Designing a nanobody against a glycerophosphoryl diester phosphodiesterase

The target is a glycerophosphoryl diester phosphodiesterase from Myxococcota, or possibly one domain of it, with this sequence: MMILAHRGASDAYLENTLPAFLHALERGADGVELDVQLSRDGEVVVFHDPDLIRLAGRQQRIEHTTWDELAQVQLHRNQRIPRLADLLAAYPTDRWLNVELKAGGPAVAQKTVALLAGRPKVILSSFDPRLLLAARAAGSAYEHALLLAAQSPPFLHVGGAQAFGCGAVHLDHRLTTAATVARYHAQGLVVGVWTVNGLLRKQEVAAWGVDRIITDCP

The binder is a nanobody of 120 residues, which starts as: QGQLVESGGGLVQPGGSLRLSCADAGSFAEIYMMGWYRQAPGKERELVARIFDDGRITYADFVKGRFTISRDNAKSTLYLQMNSLKPEDTAMYYCAKRPRLEWLGGRFYWGQGTRVTVSA

The predicted pose of the binder on its target:
């Protein structure tokens, strides 16, 4: 079973930052999960929210802010927003990297695939299967994972992974049962669950034969 | 798609053991994931165990430590050691693989199967 640190070791370090990623690996995680989106001027930044309210107290939206401006933002705990390119220069190639495509249309997929070119041990994921199609059209040879939650359209739960060329599903753990895991496994899919933080819940999903756990606390 | 050949099935008493083998005429070097599936009459096919190219293993819940999957890359052979067999383990057992390059198209390759019968 693979352990992926959700936005890094985000229980101890600020999410989506290099310290959070490196600490997760130090704790023995098999890899990390991170979120990417585009700045106004098309830089691929590592950041979850559409705006800076929660992590910096600013009303600015990522998609409306240039990289030069984002580079000046101080996040909580004296941290900065990484560019994906800068993160990749520091992140080891022998550990897994799950990159979630958040927003930015086909351009986020195209630019992310270009930055990842030649890198081993990568999983691309998204709630938006159109971003995964765009990644494939941009030449992605990586495994794609369809993210599924309660709000996902019902047809995606039934056949979305196969329809959109995904080898995996990453499920909200609250929608997941042993029967759910078995159903996706019967389709030949890899099954991951997120975000699993409780020790007893980790043990329960592992007993169902889940292939991946995505957790804030690796 | 006929490149996988299962063997080692047969009739066994409850509590007995069998070792299934799956020979792959192709190269294991390009295999991302291999696994054993089973299908009992009138039931849907279900995963028994899978192994990834990095050696990670997933077992179905019903296995409960009774079965062990392994692979020999030099011999291009996948194994399933089945112990403490129960009548409910009676099924056709299939080997399956997903090559690394094939995950772009999602293609999953199946063997012809080997029958396991656990007679009470």
């Amino acid at each position: 079973m693979m352990i992926l640190a959700h936005r890094g070791a985000s229980d101890a370090y600020l999410e989506n930052t290099l310290p959070a990623f490196l600490h997760a690996l130090e704790r023995g995680a098999d890899g990390v999960e991170l979120d990417v989106q585009l700045s106004r001027d098309g830089e691929v930044v590592v950041f979850h929210d559409p705006d800076l309210i929660r992590l910096a107290g600013r009303q600015q939206r990522i998609e409306h802010t240039t990289w030069d401006e984002l580079a000046q933002v101080q996040l909580h705990r004296n941290q900065r927003i990484p560019r994906l390119a800068d993160l990749l220069a520091a992140y080891p190639t022998d550990r897994w990297l799950n990159v979630e495509l958040k927003a930015g249309g086909p351009a986020v997929a195209q630019k992310t695939v270009a930055l990842l070119a030649g890198r081993p041990k990568v999983i691309l994921s998204s709630f938006d299967p159109r971003l995964l199609l765009a990644a494939r059209a941009a030449g992605s040879a990586y495994e794609h994972a369809l993210l599924l939650a309660a709000q996902s359209p019902p047809f995606l739960h039934v056949g979305g992974a196969q329809a959109f060329g995904c080898g995996a599903v990453h499920l909200d753990h609250r929608l997941t049962t042993a029967a759910t895991v078995a159903r996706y496994h019967a389709q030949g899919l890899v099954v991951g669950v997120w975000t699993v933080n409780g020790l007893l819940r980790k043990q329960e999903v592992a007993a169902w034969g889940v292939d991946r756990i995505i957790t804030d606390c690796p | 798609q006929g490149q996988l050949v299962e063997s080692g099935g047969g009739l066994v008493q409850p509590g007995g053991s069998l070792r299934l083998s799956c020979a792959d005429a192709g190269s294991f070097a390009e295999i991302y994931m291999m696994g054993w599936y089973r299908q009992a009459p009138g039931k849907e096919r279900e995963l028994v165990a899978r192994i990834f190219d990095d050696g990670r293993i997933t077992y179905a819940d019903f296995v409960k430590g009774r079965f062990t999957i392994s692979r020999d890359n030099a011999k291009s052979t996948l194994y399933l050691q089945m112990n403490s067999l129960k009548p409910e383990d009676t099924a056709m057992y299939y080997c399956a693989k997903r090559p690394r390059l094939e995950w772009l198209g999602g293609r999953f390759y199946w063997g012809q199967g080997t029958r396991v019968t656990v007679s009470a």

The site takes in the target's loop around A141 and E143, its stretch from helical H185 to strand residue V190, and a patch formed by M2, D30, G209 and D211. It offers acidic side chains, nonpolar surface and backbone groups available for hydrogen bonding. Numbering runs sequentially along each chain and follows no antibody scheme. Every structure and binding effect here is computed, and none is measured. Each trial alters the best design so far, called the baseline, and is compared with it.

1. Which way does binding move with F52→M/W103→A? Downward: predicted binding deteriorates, and the baseline stays. In the binder's CDR2, F52 rests against target V190 and D211, while methionine reaches only V190. In CDR3, W103 lies against target Y142 and E143 and hydrogen-bonds to the backbone of A141, while alanine makes no lasting contact. Losing two broad aromatic surfaces probably loosens the fit, though this trial cannot divide the cost between them.

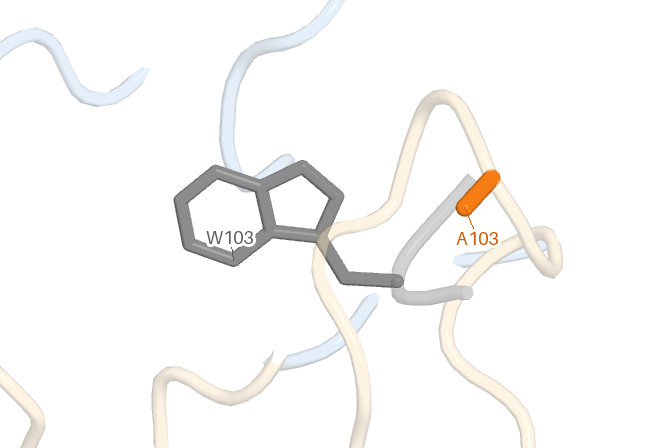
W103→A, with the old binder laid onto the new pose, the old side chain gray and the new one orange; target residues, blue in close-ups, are too distant to draw here. In every panel, a dashed line is a polar contact in that particular model; the discussion ignores those that don't recur across predictions.

2. Should E102→V/R107→E bind the target worse than the baseline? No, it is predicted to bind better, and both substitutions are carried forward. One removes a negative charge from CDR3, and the other turns a positive charge negative. Neither position holds a steady contact with the target before or after, so the contacts do not explain the gain.

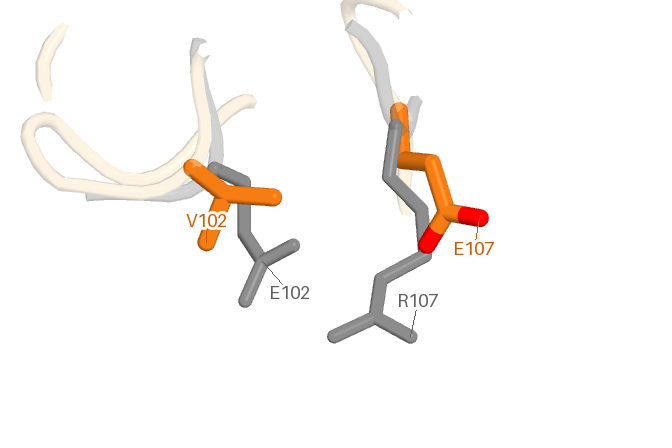
E102→V/R107→E, with no target residue near enough to draw.

3. If F52→N/W103→Y were built, would it beat the baseline? Probably not; it is predicted to fall far short. Asparagine at binder position 52 gives up target V190 and only grazes D211. Tyrosine at 103 stays against target R136 and forms a backbone hydrogen bond with it, but lacks tryptophan's contacts with A141 and E143. Binder Y32 also loses its hydrogen bond to target R212. A small polar amide is probably a poor partner for valine, and the smaller ring at 103 may add to the cost.

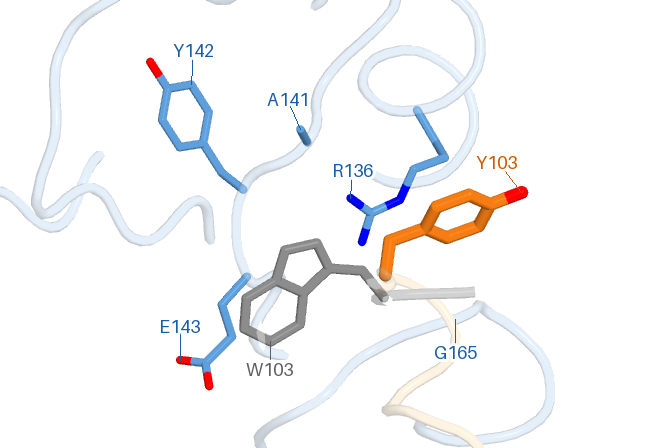
W103→Y with target R136, A141, Y142, E143 and G165.

4. What's the verdict on R56→N/T58→S? Unfavourable, with much weaker predicted binding. In the baseline's CDR2, R56 lies against target M2 and forms a salt bridge with D30, while T58 touches target G209 and hydrogen-bonds to D211. The variant cannot be placed reliably, so its contacts are unknown. Asparagine lacks arginine's reach and charge, and serine keeps threonine's hydroxyl but drops its methyl group; either loss could matter.

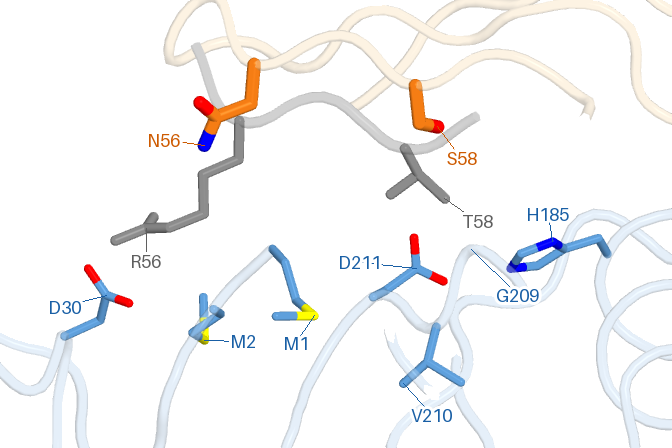
R56→N/T58→S with target residues including M2, D30, G209 and D211.

5. Does R50→N compromise binding? Yes, predicted binding is severely compromised. In the baseline, this CDR2 arginine hydrogen-bonds to the backbone of target L189, and with asparagine no trustworthy bound arrangement emerges. Because the substitution comes alone, the loss belongs to position 50. A short, neutral side chain probably cannot reach that backbone or complement the nearby acidic target residue D211.

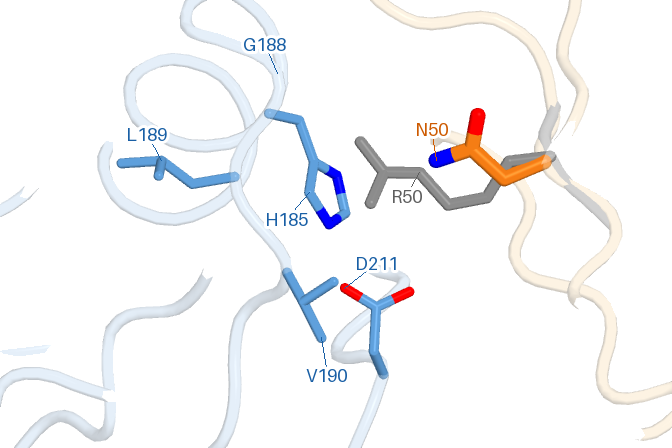
R50→N, laid onto the earlier design's pose, with target H185, G188, L189, V190 and D211.

6. In which direction does F108→L shift binding? Upward: predicted binding improves greatly, and this variant becomes the baseline. Both side chains at this CDR3 position sit against target G188, and binder W103 gains a hydrogen bond to the backbone of target Y142. Glycine has no side chain, so its partner must fit against the main chain itself. The smaller leucine may settle there more easily and let the rest of CDR3 adjust.

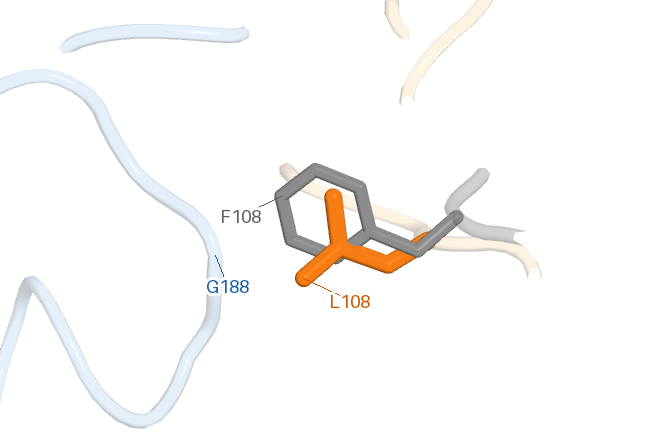
F108→L with target G188.

7. Should we expect R50→T/D54→F to bind worse than the baseline? Yes, it is predicted to be far worse. Binder R50 now hydrogen-bonds to target H185 and the backbone of L189, and forms a salt bridge with D211. Its CDR2 neighbour D54 merely brushes target W96. The variant's placement is too uncertain to read. Losing the arginine is the likelier cause, given trial 5, although the bulky phenylalanine may contribute.

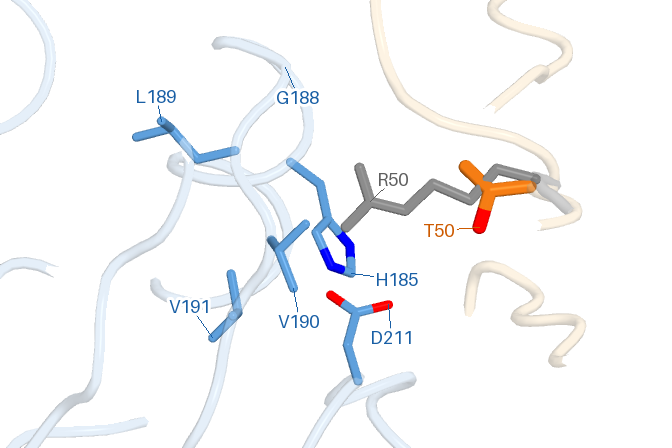
R50→T, laid onto the earlier design's pose, with target residues including H185, L189 and D211.

8. Would D54→V/W103→M, once built, outdo the baseline? Probably not; its computed binding is much weaker. Binder D54 has little contact to lose, but W103 spreads across target R136, Y142 and E143 and hydrogen-bonds to the backbones of A141 and Y142. No dependable model of the new complex is available. Methionine is hydrophobic but has neither tryptophan's flat face nor its ring NH, which plausibly makes it a poor stand-in.

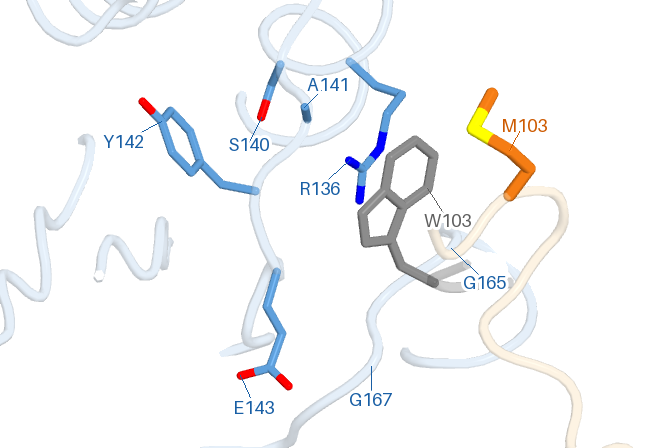
W103→M, laid onto the earlier design's pose, with target residues including R136, A141, Y142 and E143.

9. How does G105→M fare? Unfavourably, with weaker predicted binding. This CDR3 glycine skims several target residues, among them Q162, C166 and L189, whereas methionine lightly touches only R136 and G165. Binder R98 gains a salt bridge with target E143, but binder W103 loses both hydrogen bonds to the target backbone. Adding a long side chain seems to shift the loop without supplying much packing in return.

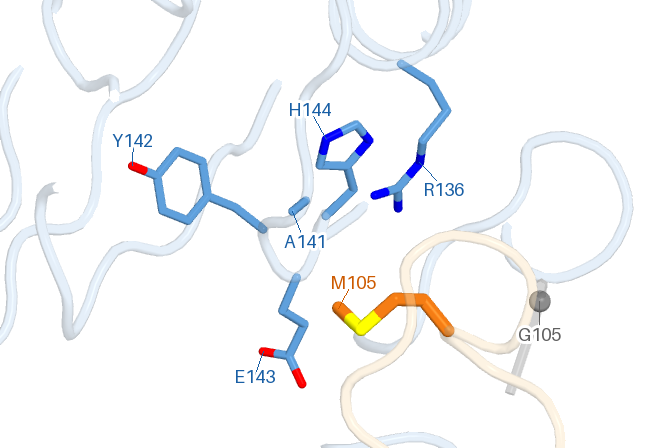
G105→M, with the old binder laid onto the new pose, and target R136, A141, Y142, E143 and H144.

10. Is binding compromised by R56→Y/G106→R? Yes, and the predicted loss is large. In the baseline, R56 leans on target M2, and G106 in CDR3 passes close to target C166, G167 and Q187 through L189. The variant finds no convincing position on the target. Arginine may be too large for the space at 106, and tyrosine removes a positive charge near target D30, but the two effects cannot be separated.

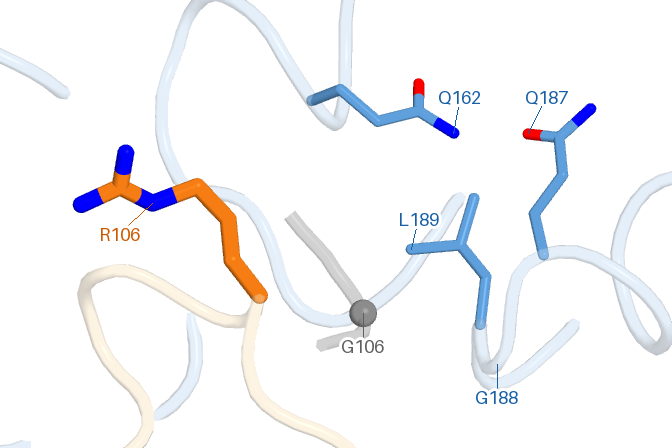
G106→R, laid onto the earlier design's pose, with target Q162, Q187, G188 and L189.

11. Which way does Y32→R/G106→S take binding? Downward: modelled binding deteriorates. In CDR1, Y32 hydrogen-bonds to both target E143 and R212. Arginine forms a salt bridge with E143 but brings its positive charge close to R212, so repulsion may offset the attraction. Serine at binder position 106 settles against target L189. As in trial 9, binder R98 gains its salt bridge while W103 loses both bonds to the target backbone, a reminder that new ion pairs need not add up to a better interface.

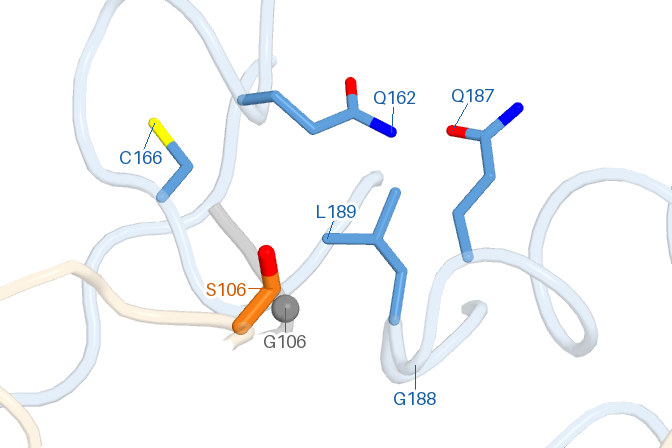
G106→S with target Q162, C166, Q187, G188 and L189.

12. Is Y32→R/W103→V likely to bind worse than the baseline? Yes, far worse by prediction. Arginine at binder position 32 now lies against target W96 and is again near R212, this time without the salt bridge to E143. Valine at 103 keeps none of tryptophan's contacts. Uncompensated repulsion together with the lost aromatic surface could account for the size of the drop.

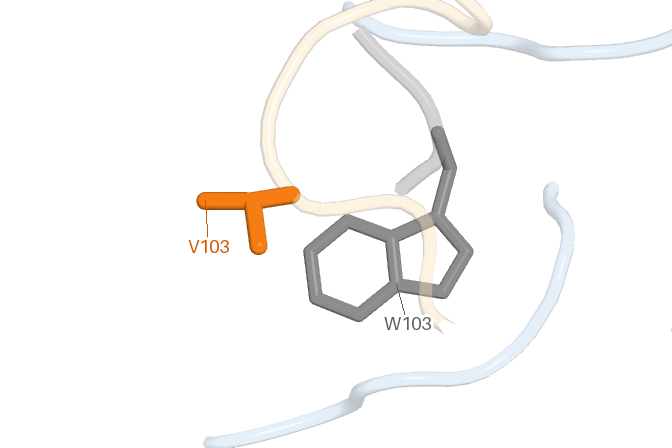
W103→V, with the old binder laid onto the new pose and no target residue near enough to draw.

13. Assuming T58→I/L104→P were made, would it beat the baseline? Probably not; they are predicted to be about even, so the baseline stays. Isoleucine at binder position 58 loses the hydrogen bond to target D211, but still fits against G209 and D211 and adds M1. In CDR3, proline grazes target G165, where L104 has no steady partner. Elsewhere in the binder, R98 gains contacts while R50 and W103 lose hydrogen bonds. The gains and losses may roughly cancel.

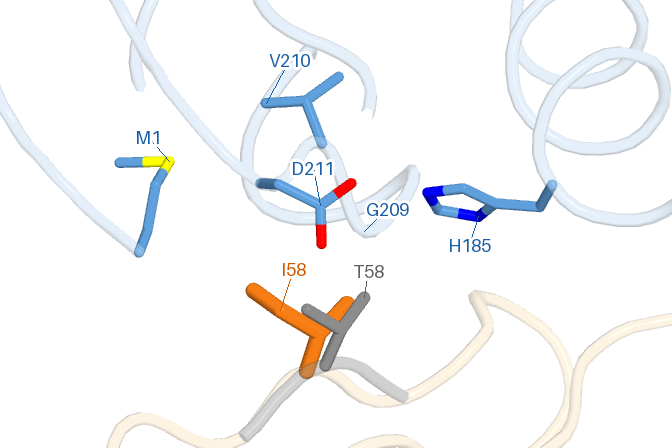
T58→I with target M1, H185, G209, V210 and D211.

14. What's the verdict on R98→S? Unfavourable, as predicted binding weakens. This CDR3 arginine hydrogen-bonds to the backbones of target G167 and G188, tying the binder to two loops, while serine makes no lasting contact. Binder Y32, F52 and W103 each lose an interaction too. The long arginine therefore seems to help position other parts of the interface as well as making its own bonds.

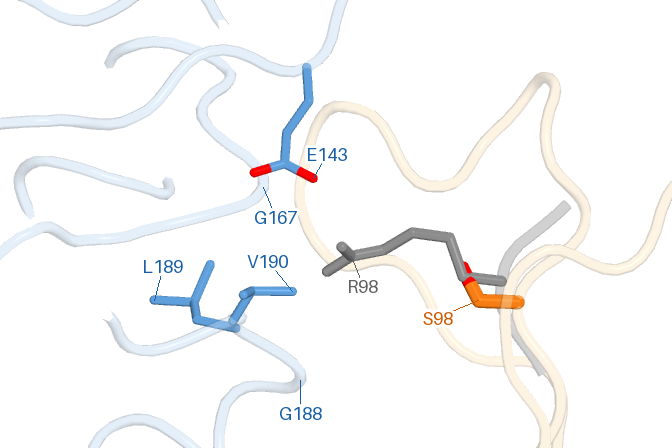
R98→S with target E143, G167, G188, L189 and V190.

15. Does G106→N/L108→F compromise binding? Yes, computed binding is weaker. Asparagine at binder position 106 only brushes target C166, G167 and L189, and phenylalanine at 108 still meets G188. Binder Y37 and R50 lose their hydrogen bonds to target H185, and binder W103 loses its bond to target A141. Undoing the substitution from trial 6 could explain the decline, so asparagine's own effect remains unclear.

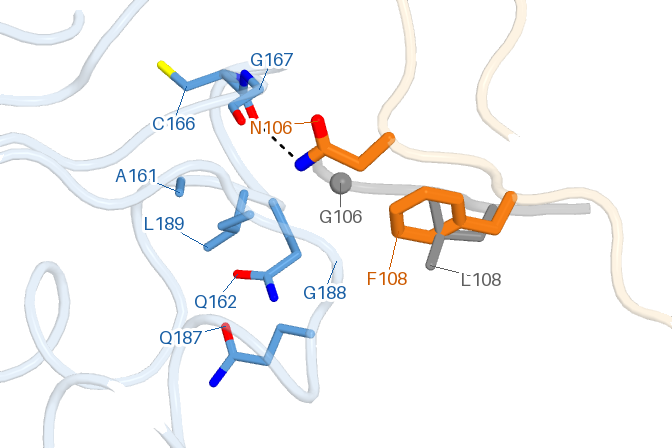
G106→N/L108→F with target residues including C166, G167, G188 and L189.

16. In which direction does binding go with M33→I/L108→I? Upward: predicted binding improves, and both substitutions join the baseline. In CDR1, M33 lightly touches target G188 and V190, and isoleucine retains only the touch on V190. At 108, leucine's firmer contact with target G188 gives way to glancing ones with A186, Q187 and G188. Binder R50 gains a hydrogen bond to the G188 backbone, binder R98 closes against that same glycine, and binder R100 forms a salt bridge with target E143. In exchange, binder Y32 loses both hydrogen bonds, and R50 its bond to target H185. The compact, branched side chains may let the binder reseat itself, but neither can be credited alone.

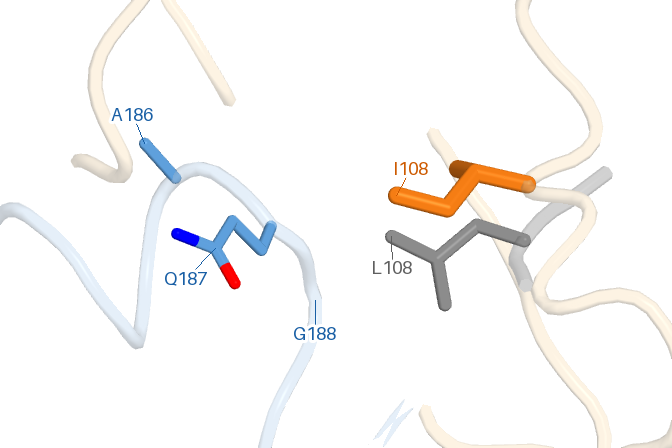
L108→I with target A186, Q187 and G188.

17. Should F52→N by itself bind worse than the baseline? Yes, it is predicted to be far worse. Binder F52 presses against target V190 and D211, which asparagine scarcely reaches. Binder Y37 also loses its bond to the backbone of target H185, and binder R50 and R98 lose their newly gained contacts with target G188. This isolates one substitution from trial 3 and suggests that the ring's nonpolar bulk supports the polar contacts around it.

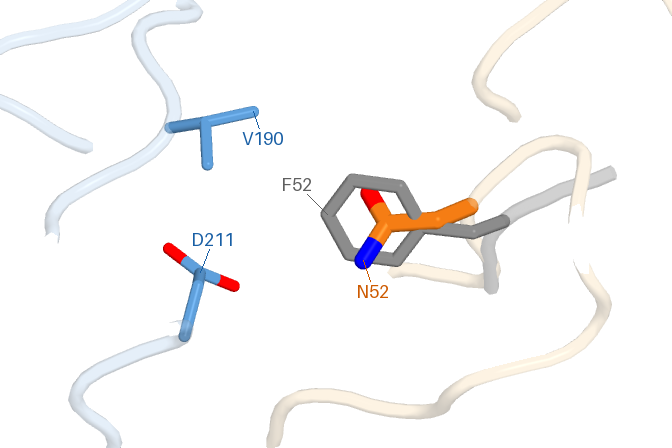
F52→N with target V190 and D211.

The best design overall comes from trial 16. It carries M33→I/E102→V/R107→E/F108→I relative to the start and is predicted to bind far better: QGQLVESGGGLVQPGGSLRLSCADAGSFAEIYIMGWYRQAPGKERELVARIFDDGRITYADFVKGRFTISRDNAKSTLYLQMNSLKPEDTAMYYCAKRPRLVWLGGEIYWGQGTRVTVSA

Its interface is modelled with confidence. Binder V102 now rests against target R136 and A141, while binder W103 has moved onto target G167, G188 and L189. The framework contributes as well, with Y37 and L47 meeting target H185, and D61 meeting target W208.

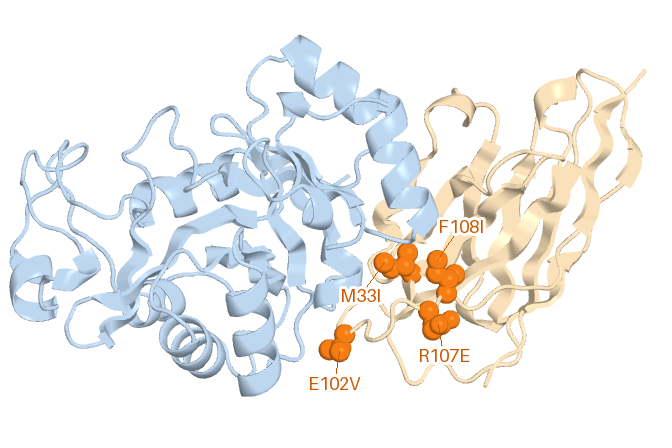
The whole final complex, with the target pale blue, the binder pale orange and side chains that differ from the start as orange spheres.

Against this target, the predictions favour long, positively charged hydrogen-bond donors at binder positions 50 and 98, where arginines reach the target backbone around G188, and a phenylalanine at 52 to cover target V190. Single substitutions support all three. They also favour keeping the binder's broad W103 and its R56 near target D30, although these are only ever changed alongside other residues. Position 108 does better with a branched aliphatic side chain than with phenylalanine, and the pairs I33/I108 and V102/E107 are each worth keeping together. Position 58 appears to tolerate isoleucine, at least alongside P104. The predictions discourage shortening the key arginines, shrinking the aromatics at 52 and 103, and adding bulk at G105. With less certainty, they also discourage a side chain at 106 and a positive charge at 32, beside target R212.